# Editing a minibinder against a yeast thioredoxin domain-containing protein

The target, a thioredoxin domain-containing protein from Saccharomycetales: MSVMPPLTRKQILIGSGLVLSTALVGARNFWWKTQTVVEPPQTTKQGNRIFLPVRFENEVDDLLLIKRPLLLNFTIRGDPYCNKVTGALQRIVAYETDKKVNMVDIEADFPETRDLVPRFGVRNVPTIVAVRKTFPVDYYVDTNLLNDPEGEPDWAKLKEFVERNADPAE

The starting binder, 69 residues long: QFPSFGLGFYSPDELVEFLRRESNPALASVRRRFLRLPRDGASEREYRRAFRSVSFEEKREVLNAFINQ

This is the structural model for those sequences.
């Protein structure tokens, strides 16, 4: 049994060249791959983390144990609407708030994450779910992009959503 | 870029079976493209061709229909 300290210094944030996807090899995987995942930014000054994307349901469980609030971004990599929401969320969490909140993308087009959808009450993709103490407490759907996928995310509303579901700065 | 594939389904057969029973008019074009595949003999190549014809927006619509069934 391997003992893995979950937060060995900064190497963890890069998903360390041991991307667990190596266990996902095979013909099935070549049909499901995508190359449009936004790279996670580095840990910010407030300590917010953008974890590696979840592709298996159990990968979320350890993230839920962390005391800091968590935003689950249910998304499809490559979809222009989803990508714009993802990019905006990551930028706000990493760079545009002093409030304390983590996030992770949930790749909702993988069958192995399928049960996360009802578990967190998600009704549409993309949806961002705010989680406190393992429970969903708030939901965000970008209506600007829903009505005009070629447009821009609603930055002000998304930032408000992020900050109302974050812990205050120290 | 490689589009996301699977749309929450474990296999191409599961996706085709969902599309066969789905009546949403917004999915009619996608449904038609997949239902033309041989029922018990669709090759990986034929399936991949049908999948490549589906836009990202159409894929998201399929996933959202599946989530809400």
């Amino acid at each position: 049994m391997s003992v893995m300290p979950p937060l060995t210094r900064k190497q963890i944030l890069i998903g360390s060249g041991l991307v667990l996807s190596t266990a996902l090899v095979g013909a099935r995987n070549f049909w499901w791959k995508t190359q449009t995942v936004v790279e996670p930014p580095q840990t910010t000054k407030q300590g917010n983390r953008i974890f590696l994307p979840v592709r298996f349901e159990n990968e979320v469980d350890d993230l839920l144990l962390i005391k800091r609030p968590l935003l689950l971004n249910f998304t499809i990599r490559g979809d222009p609407y989803c990508n714009k929401v993802t990019g905006a969320l990551q930028r706000i969490v990493a760079y545009e708030t002093d409030k304390k909140v983590n996030m992770v993308d949930i790749e909702a087009d993988f069958p192995e994450t399928r049960d996360l959808v009802p578990r967190f009450g998600v009704r549409n993709v993309p949806t961002i779910v705010a989680v406190r103490k393992t429970f969903p407490v708030d939901y965000y759907v970008d209506t600007n992009l829903l009505n005009d996928p070629e447009g821009e995310p609603d930055w002000a509303k998304l930032k408000e959503f992020v900050e109302r579901n974050a812990d205050p700065a120290e | 870029q490689f589009p996301s594939f699977g749309l929450g389904f474990y296999s191409p057969d599961e996706l085709v079976e969902f599309l066969r029973r789905e009546s949403n008019p917004a999915l009619a074009s996608v449904r038609r493209r997949f239902l033309r595949l041989p029922r018990d003999g669709a090759s990986e190549r034929e399936y991949r061709r049908a999948f490549r014809s589906v836009s990202f927006e159409e894929k998201r619509e399929v996933l959202n229909a599946f989530i809400n069934q």

The site spans three stretches of the target: Ile76 to Cys82, Ala108 to Val117, and Val122 to Pro126. The binder meets it mainly with its fourth helix, its opening loop and part of its first helix. Each mutant is built on the best design so far, the current lead, and compared with it. Every structure and outcome here is a model's prediction, not a measurement.

## 1. Positions 5 and 8

Problem: Give me a call on phenylalanine 5 to tyrosine with glycine 8 to tyrosine: keep, cut, or indifferent?

Solution: Cut; predicted binding worsens. In the opening loop, Gly8 makes a backbone hydrogen bond with target Asp109. Tyr8 gains packing on target Arg114 and Val117 but loses that bond, and the pose shifts. Tyr5 loses a faint touch on target Trp32. The loop may need glycine's compactness at position 8.

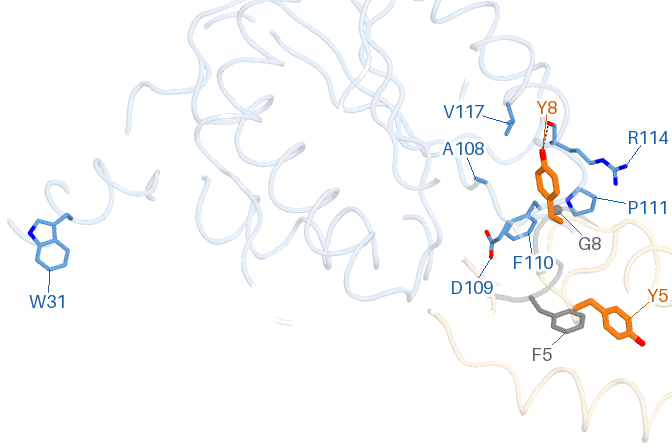
Glycine 8 to tyrosine and phenylalanine 5 to tyrosine near target Asp109 and Arg114, with old side chains gray, new ones orange and target residues blue. Throughout, dashed lines are the polar contacts of just the one model drawn; only those that persist from model to model count as bonds in the text.

## 2. Positions 56 and 68

Problem: Does the binder bind better with phenylalanine 56 to tryptophan and asparagine 68 to glutamine?

Solution: Yes, it is predicted to bind better, and becomes the current lead. On helix 4, Phe56 rests on target Gly78, Asp79 and Pro80. Trp56 also reaches target Ile76 and hydrogen bonds to the Gly78 backbone. Gln68 keeps Asn68's bond to the target Arg123 backbone. The larger ring with its NH donor is the likelier cause, though neither edit is tested alone.

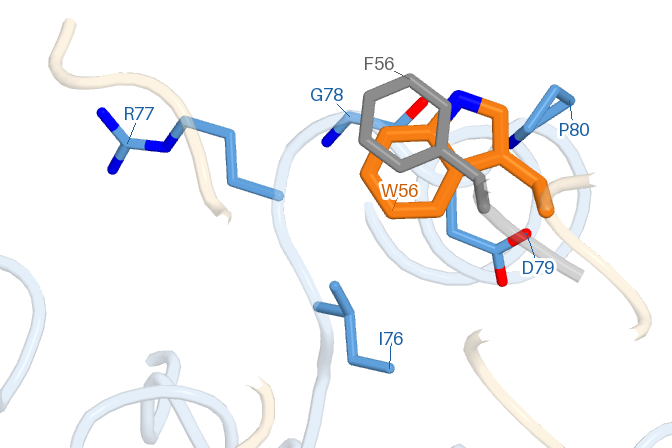
Phenylalanine 56 to tryptophan beside target Ile76 through Pro80.

## 3. Positions 6, 12 and 38

Problem: Do glycine 6 to arginine, proline 12 to valine and proline 38 to alanine leave binding intact?

Solution: Yes, and predicted binding improves, making this the current lead. Where Gly6 only grazes the target, Arg6 packs on target Asp109 and Phe110 and forms a salt bridge with Glu112. A positive charge plausibly suits this acidic patch. On helix 1, Val12 gives up proline's packing on target Trp31 and Trp32, while position 38 on helix 2 stays out of contact. The pose shifts, and binder Tyr10 gains a hydrogen bond to the target Pro111 backbone.

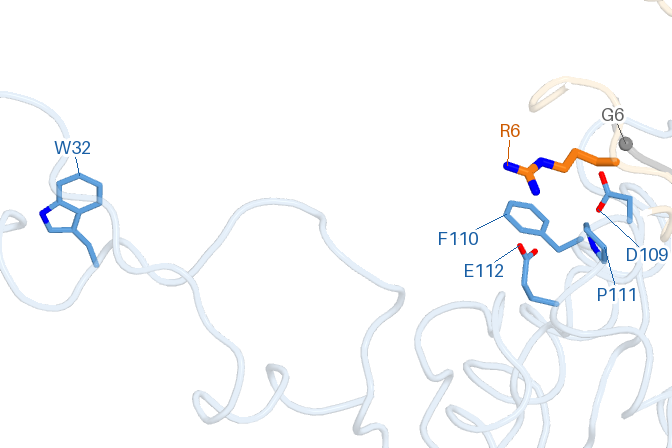
Glycine 6 to arginine beside target Asp109, Phe110 and Glu112.

## 4. Positions 8 and 64

Problem: Claim: the mutant with glycine 8 to tryptophan and asparagine 64 to valine binds about as well as the current lead. True or false?

Solution: False; it is predicted to bind far worse. Like tyrosine, Trp8 gains packing but loses the backbone bond with target Asp109. On helix 4, Asn64 packs on target Asn124 and hydrogen bonds to the Val125 backbone. Val64 touches Val125 but has no polar group to bond with it. Either loss could matter.

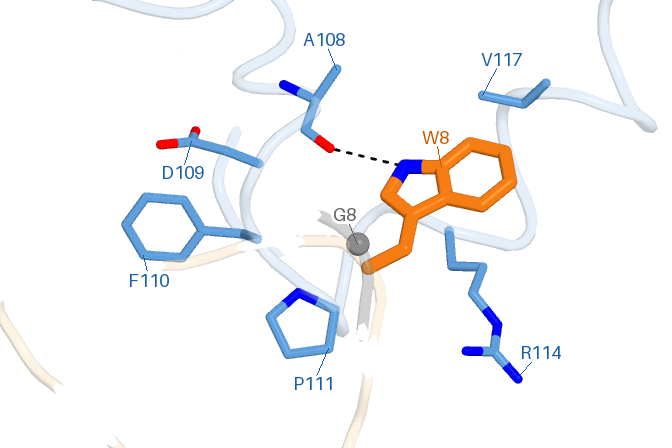
Glycine 8 to tryptophan beside target Ala108, Asp109, Arg114 and Val117.

## 5. Positions 3, 31 and 43

Problem: I wonder whether proline 3 to aspartate, arginine 31 to lysine and serine 43 to proline make this a weaker binder.

Solution: Not weaker, just about equivalent in the prediction, so the current lead stays. Positions 3 and 43 sit in loops and position 31 in helix 2. None holds a lasting contact with the target before or after.

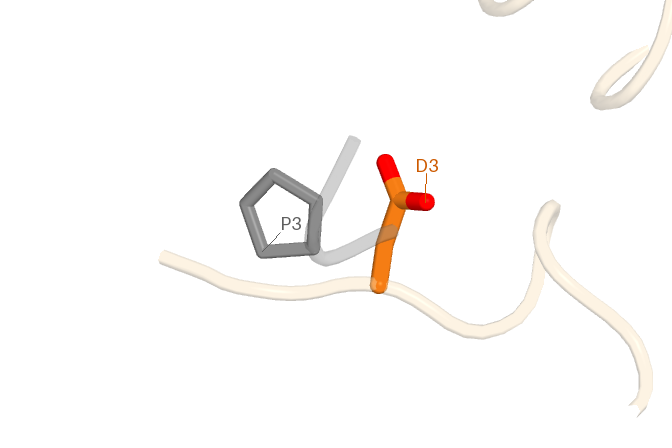
Proline 3 to aspartate, with the old binder overlaid on the new pose and no target residue close enough to draw.

## 6. Positions 2 and 3

Problem: What is the call on phenylalanine 2 to proline with proline 3 to aspartate: keep, cut, or indifferent?

Solution: Indifferent; predicted binding is flat, and neither edit is carried forward. Old and new residues at this tip of the opening loop do not engage the target, which probably explains the tolerance.

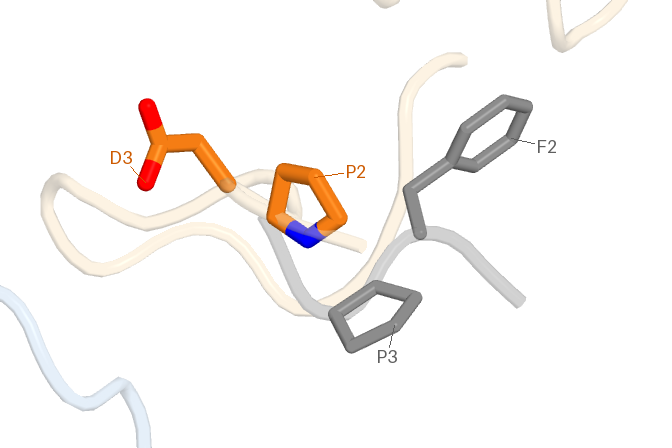
Phenylalanine 2 to proline and proline 3 to aspartate, with the old binder overlaid on the new pose and no target residue within drawing range.

## 7. Positions 63 and 67

Problem: Is binding better with leucine 63 to threonine and isoleucine 67 to lysine?

Solution: No, it is predicted to be far worse, and the model cannot place the binder with confidence. In the current lead, Leu63 packs on target Ile76, Ala108 and Val125, and Ile67 on target Val117 and Arg123. A smaller polar group and a charge probably suit this largely hydrophobic footing for helix 4 poorly.

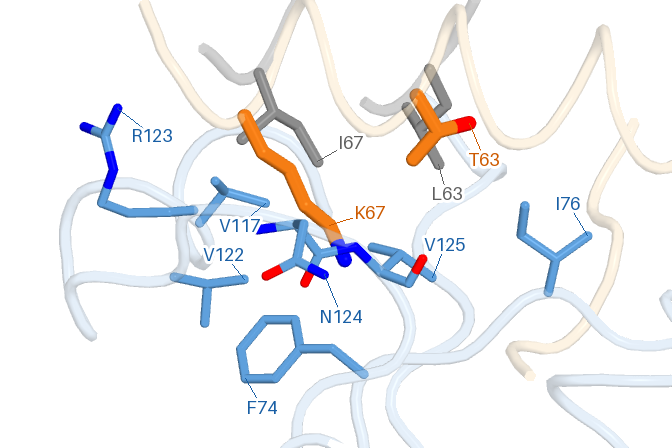
Leucine 63 to threonine and isoleucine 67 to lysine, overlaid on the earlier pose near target Ile76, Val117 and Val125.

## 8. Positions 24 and 56

Problem: Do asparagine 24 to glycine and tryptophan 56 to methionine leave binding intact?

Solution: No, they impair predicted binding. Loop position 24 is off the interface either way. Met56 still touches target Gly78 and Asp79 but loses Ile76 and Pro80, suggesting that a slim chain cannot cover this surface as a broad ring does.

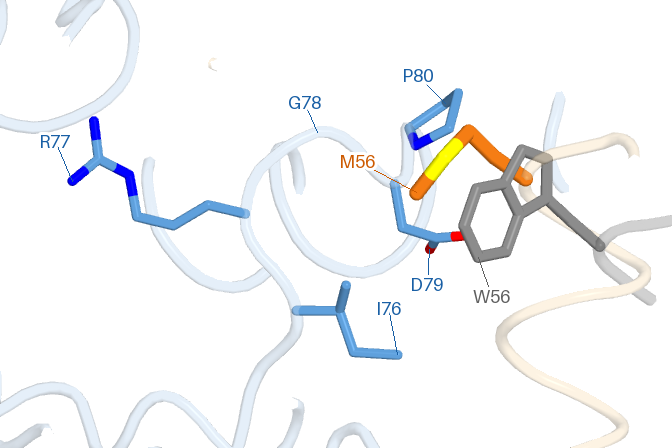
Tryptophan 56 to methionine beside target Ile76 through Pro80.

## 9. Positions 6, 10 and 56

Problem: Claim: arginine 6 to phenylalanine, tyrosine 10 to alanine and tryptophan 56 to methionine leave binding about equal. True or false?

Solution: False; the mutant is predicted to bind worse. Phe6 loses arginine's packing and its salt bridge with target Glu112. Ala10 only brushes target Pro111 and Arg114, where tyrosine packs and bonds to the Pro111 backbone. Met56 again covers less, and the pose shifts. These losses cannot be weighed separately.

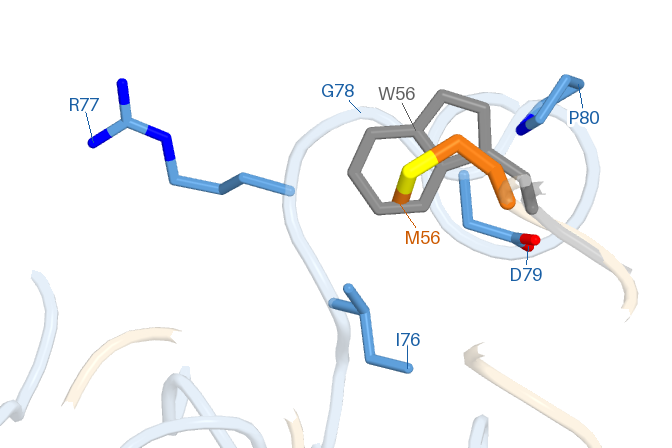
Tryptophan 56 to methionine near target Ile76, Gly78, Asp79 and Pro80.

## 10. Positions 60 and 66

Problem: Could you tell me whether arginine 60 to leucine with phenylalanine 66 to tyrosine makes a weaker binder?

Solution: Yes, a far weaker one in the prediction. On helix 4, Arg60 packs on target Ile76, Asp79 and Tyr81 and forms a salt bridge with Asp79. Leu60 packs on target Ile76, Cys82 and Val125, and the pose shifts. Tyr66 keeps phenylalanine's packing on target Arg114 and adds a hydrogen bond, so the missing salt bridge is the likelier cost.

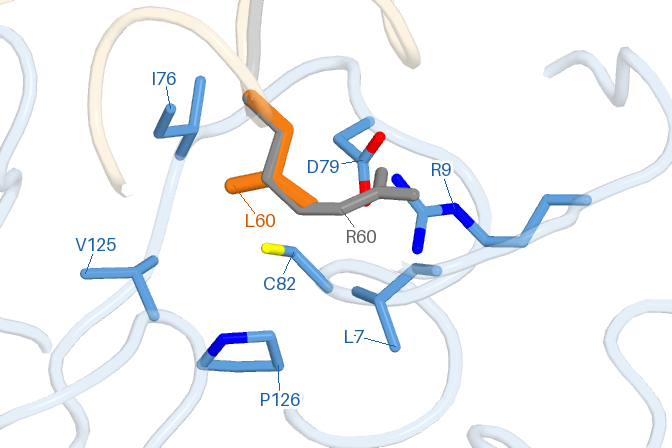
Arginine 60 to leucine near target Ile76, Asp79, Cys82 and Val125, with the old binder overlaid on the new pose.

## 11. Positions 14 and 67

Problem: Give me a call on glutamate 14 to aspartate with isoleucine 67 to tyrosine: keep, cut, or indifferent?

Solution: Cut; predicted binding falls sharply. On helix 1, Glu14 forms a salt bridge with target Arg114, which the shorter Asp14 apparently cannot reach. Tyr67 keeps target Val117 and bonds to the Ala108 backbone but leaves Arg123. The pose shifts, perhaps to accommodate the ring.

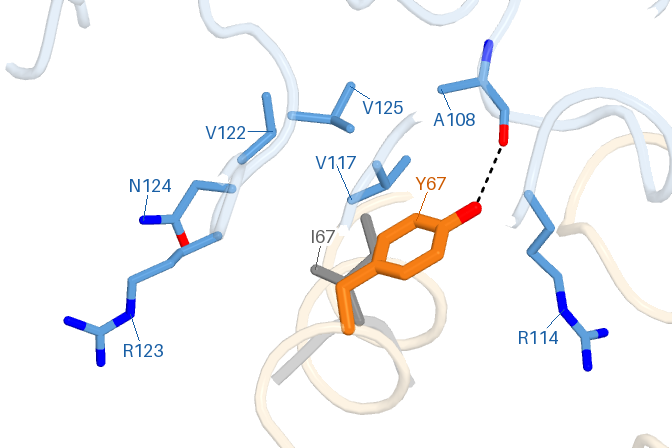
Isoleucine 67 to tyrosine among target Ala108, Val117 and Arg123.

## 12. Positions 60 and 67

Problem: Does the binder bind better with arginine 60 to lysine and isoleucine 67 to phenylalanine?

Solution: No, predicted binding is far worse, with no reliable pose to inspect. Lysine keeps the charge but lacks the flat, forked tip that arginine offers target Asp79. Phenylalanine may be too bulky for isoleucine's place by target Val117. Both explanations are inferences from the current lead.

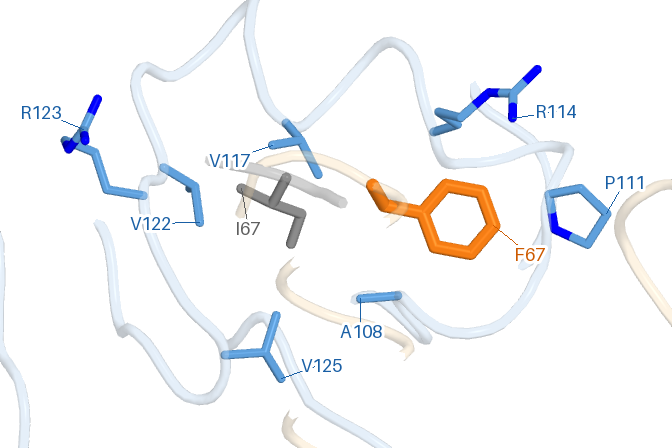
Isoleucine 67 to phenylalanine, overlaid on the earlier pose near target Val117 and Arg123.

## 13. Positions 57 and 60

Problem: Do glutamate 57 to aspartate and arginine 60 to aspartate leave binding intact?

Solution: No, they severely impair predicted binding, and the binder's placement becomes uncertain. Glu57, on helix 4, only grazes target Asp79, whereas Arg60 pairs with it. Aspartate at 60 would likely turn that attraction into repulsion.

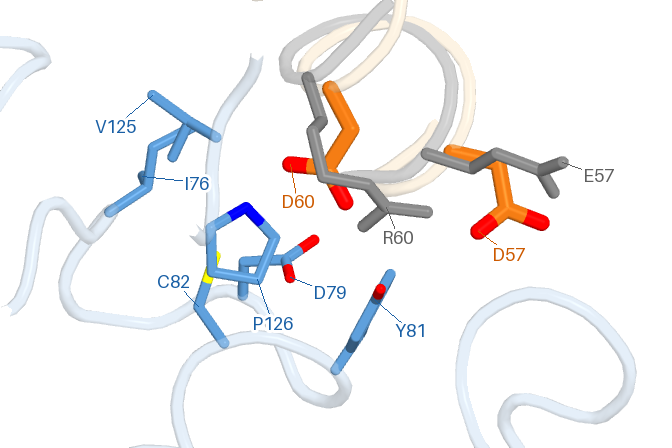
Glutamate 57 to aspartate and arginine 60 to aspartate, overlaid on the earlier pose near target Asp79 and Tyr81.

## 14. Positions 7 and 67

Problem: Claim: the mutant with leucine 7 to valine and isoleucine 67 to valine binds about as well as the current lead. True or false?

Solution: False; it is predicted to bind worse. In the loop, Val7 keeps leucine's backbone bond with target Asp109. Val67, one carbon smaller than isoleucine, holds target Val117 but loses Arg123. That may be the cost, even though binder Tyr10 gains packing on target Glu112.

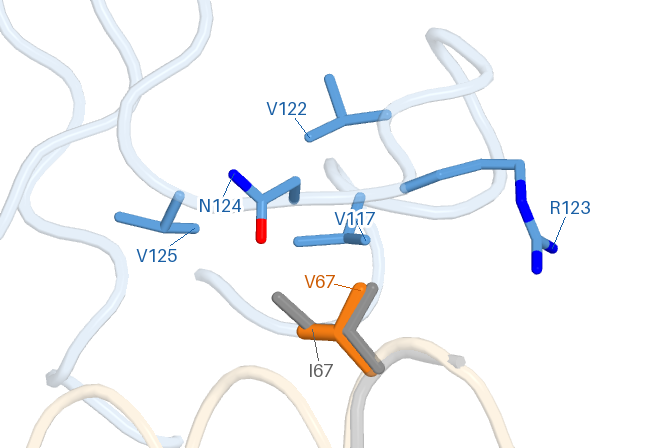
Isoleucine 67 to valine beside target Val117 and Arg123.

## 15. Positions 6, 56 and 66

Problem: I wonder whether arginine 6 to tyrosine, tryptophan 56 to histidine and phenylalanine 66 to glutamate weaken the binder.

Solution: Yes, it is predicted to be much weaker. Tyr6 loses arginine's contacts, and the smaller His56 keeps only target Asp79 and Pro80. Glu66 trades packing on target Arg114 for a salt bridge, while binder Tyr10 loses its hold on Arg114 and its bond to target Pro111. The new charge pair seems unable to offset these losses.

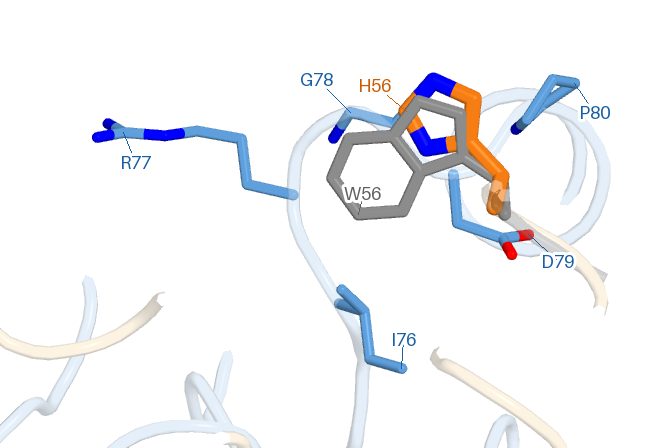
Tryptophan 56 to histidine beside target Ile76 through Pro80.

## 16. Positions 6, 60 and 67

Problem: What is the call on arginine 6 to histidine, arginine 60 to tyrosine and isoleucine 67 to leucine: keep, cut, or indifferent?

Solution: Cut; predicted binding is far worse, and no dependable pose emerges. Mostly neutral histidine and tyrosine replace the arginines that pair with target Glu112 and Asp79. Leucine branches differently from isoleucine beside target Val117. Any of these could contribute.

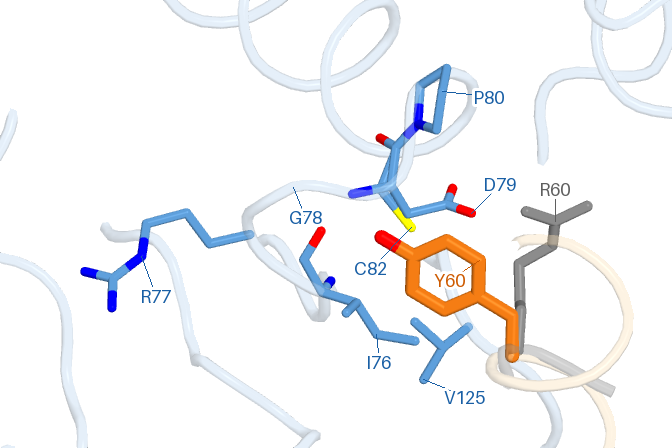
Arginine 60 to tyrosine, overlaid on the earlier pose near target Ile76 and Asp79.

## 17. Positions 2 and 7

Problem: Is binding better with phenylalanine 2 to proline and leucine 7 to glycine?

Solution: Yes, it is predicted to be better, and this becomes the current lead. Position 2 remains out of contact, and Gly7 keeps the backbone bond with target Asp109. Binder Tyr10 gains target Glu112, while binder Leu63 loses target Val125. These contacts do not clearly explain the gain. Since Pro2 appears in the neutral mutant 6, glycine is the likelier source, perhaps by letting the loop settle.

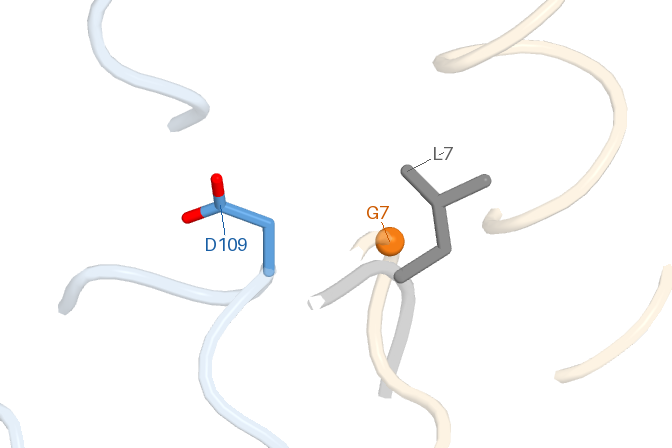
Leucine 7 to glycine beside target Asp109, with the old binder overlaid on the new pose.

## 18. Positions 10, 56 and 66

Problem: Do tyrosine 10 to phenylalanine, tryptophan 56 to arginine and phenylalanine 66 to glutamine leave binding intact?

Solution: No, predicted binding suffers greatly, and the model finds no trustworthy pose. Phe10 lacks the hydroxyl that can bond to the target Pro111 backbone. The other edits replace rings resting on target Ile76 to Pro80 and on Arg114 with flexible polar chains, which probably pack less well.

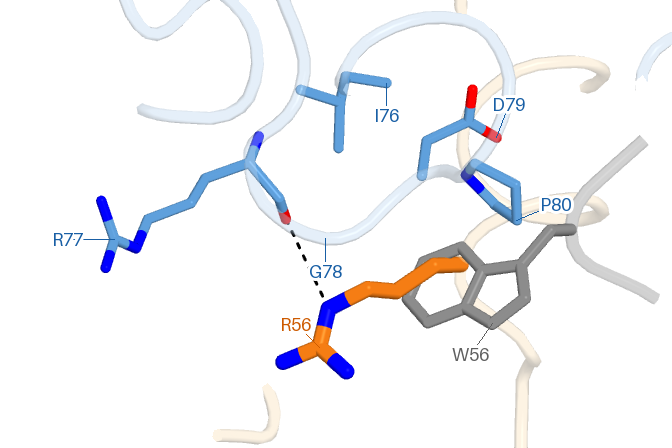
Tryptophan 56 to arginine near target Ile76 through Pro80.

## 19. Positions 5, 14 and 63

Problem: Claim: phenylalanine 5 to leucine, glutamate 14 to valine and leucine 63 to lysine leave binding about equal. True or false?

Solution: False; predicted binding is far worse, with the pose left unresolved. Phe5 only skims target Pro111, so the other edits are likelier causes. Val14 cannot form a salt bridge with target Arg114, and Lys63 would bring a charge against hydrophobic target Ile76 and Ala108.

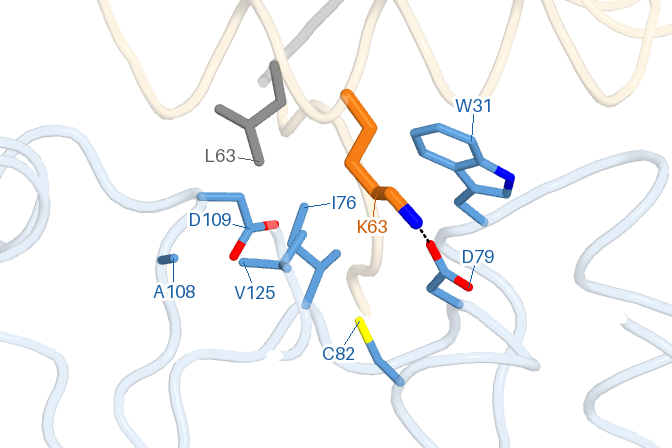
Leucine 63 to lysine near target Ile76, Ala108 and Val125.

## What this target wants

The best design overall is mutant 17: QPPSFRGGFYSVDELVEFLRRESNPALASVRRRFLRLARDGASEREYRRAFRSVSWEEKREVLNAFIQQ

It carries Pro2, Arg6, Gly7, Val12, Ala38, Trp56 and Gln68. It is predicted to bind far better than the starting design, with a confidently modelled interface.

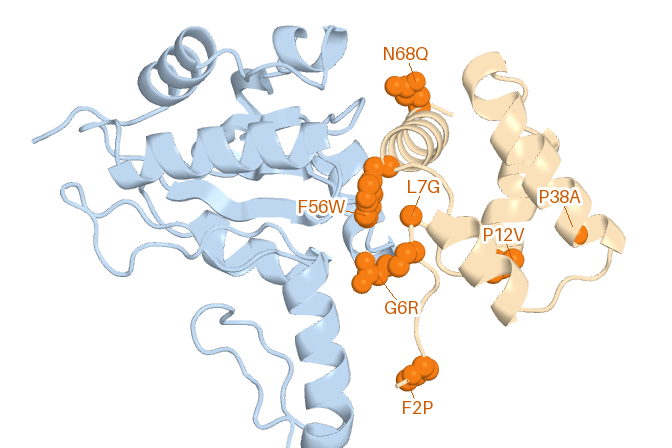
The final complex, with the target pale blue, the binder pale orange and side chains that differ from the start as orange spheres.

On helix 4, the predictions favor a broad tryptophan at 56 over target Ile76 to Pro80, and arginine at 60 paired with target Asp79. They favor hydrophobic Leu63 and Ile67 against target Ile76, Ala108 and Val117, and Phe66 on target Arg114. Amides at 64 and 68 bond to the backbone of target Val125 and Arg123.

Toward the N-terminus, they favor glycines at 7 and 8 for backbone bonding with target Asp109, Tyr10 on target Pro111, and the longer acid Glu14 reaching target Arg114. Arg6 is favored too, though in the final model it only packs on target Phe110, without its earlier salt bridge.

The predictions argue against bulk at 8, smaller or flexible side chains at 56, polar groups at 63, and replacing Arg60 or Ile67, even with close relatives. Because the edits come in groups, each of these preferences is an inference.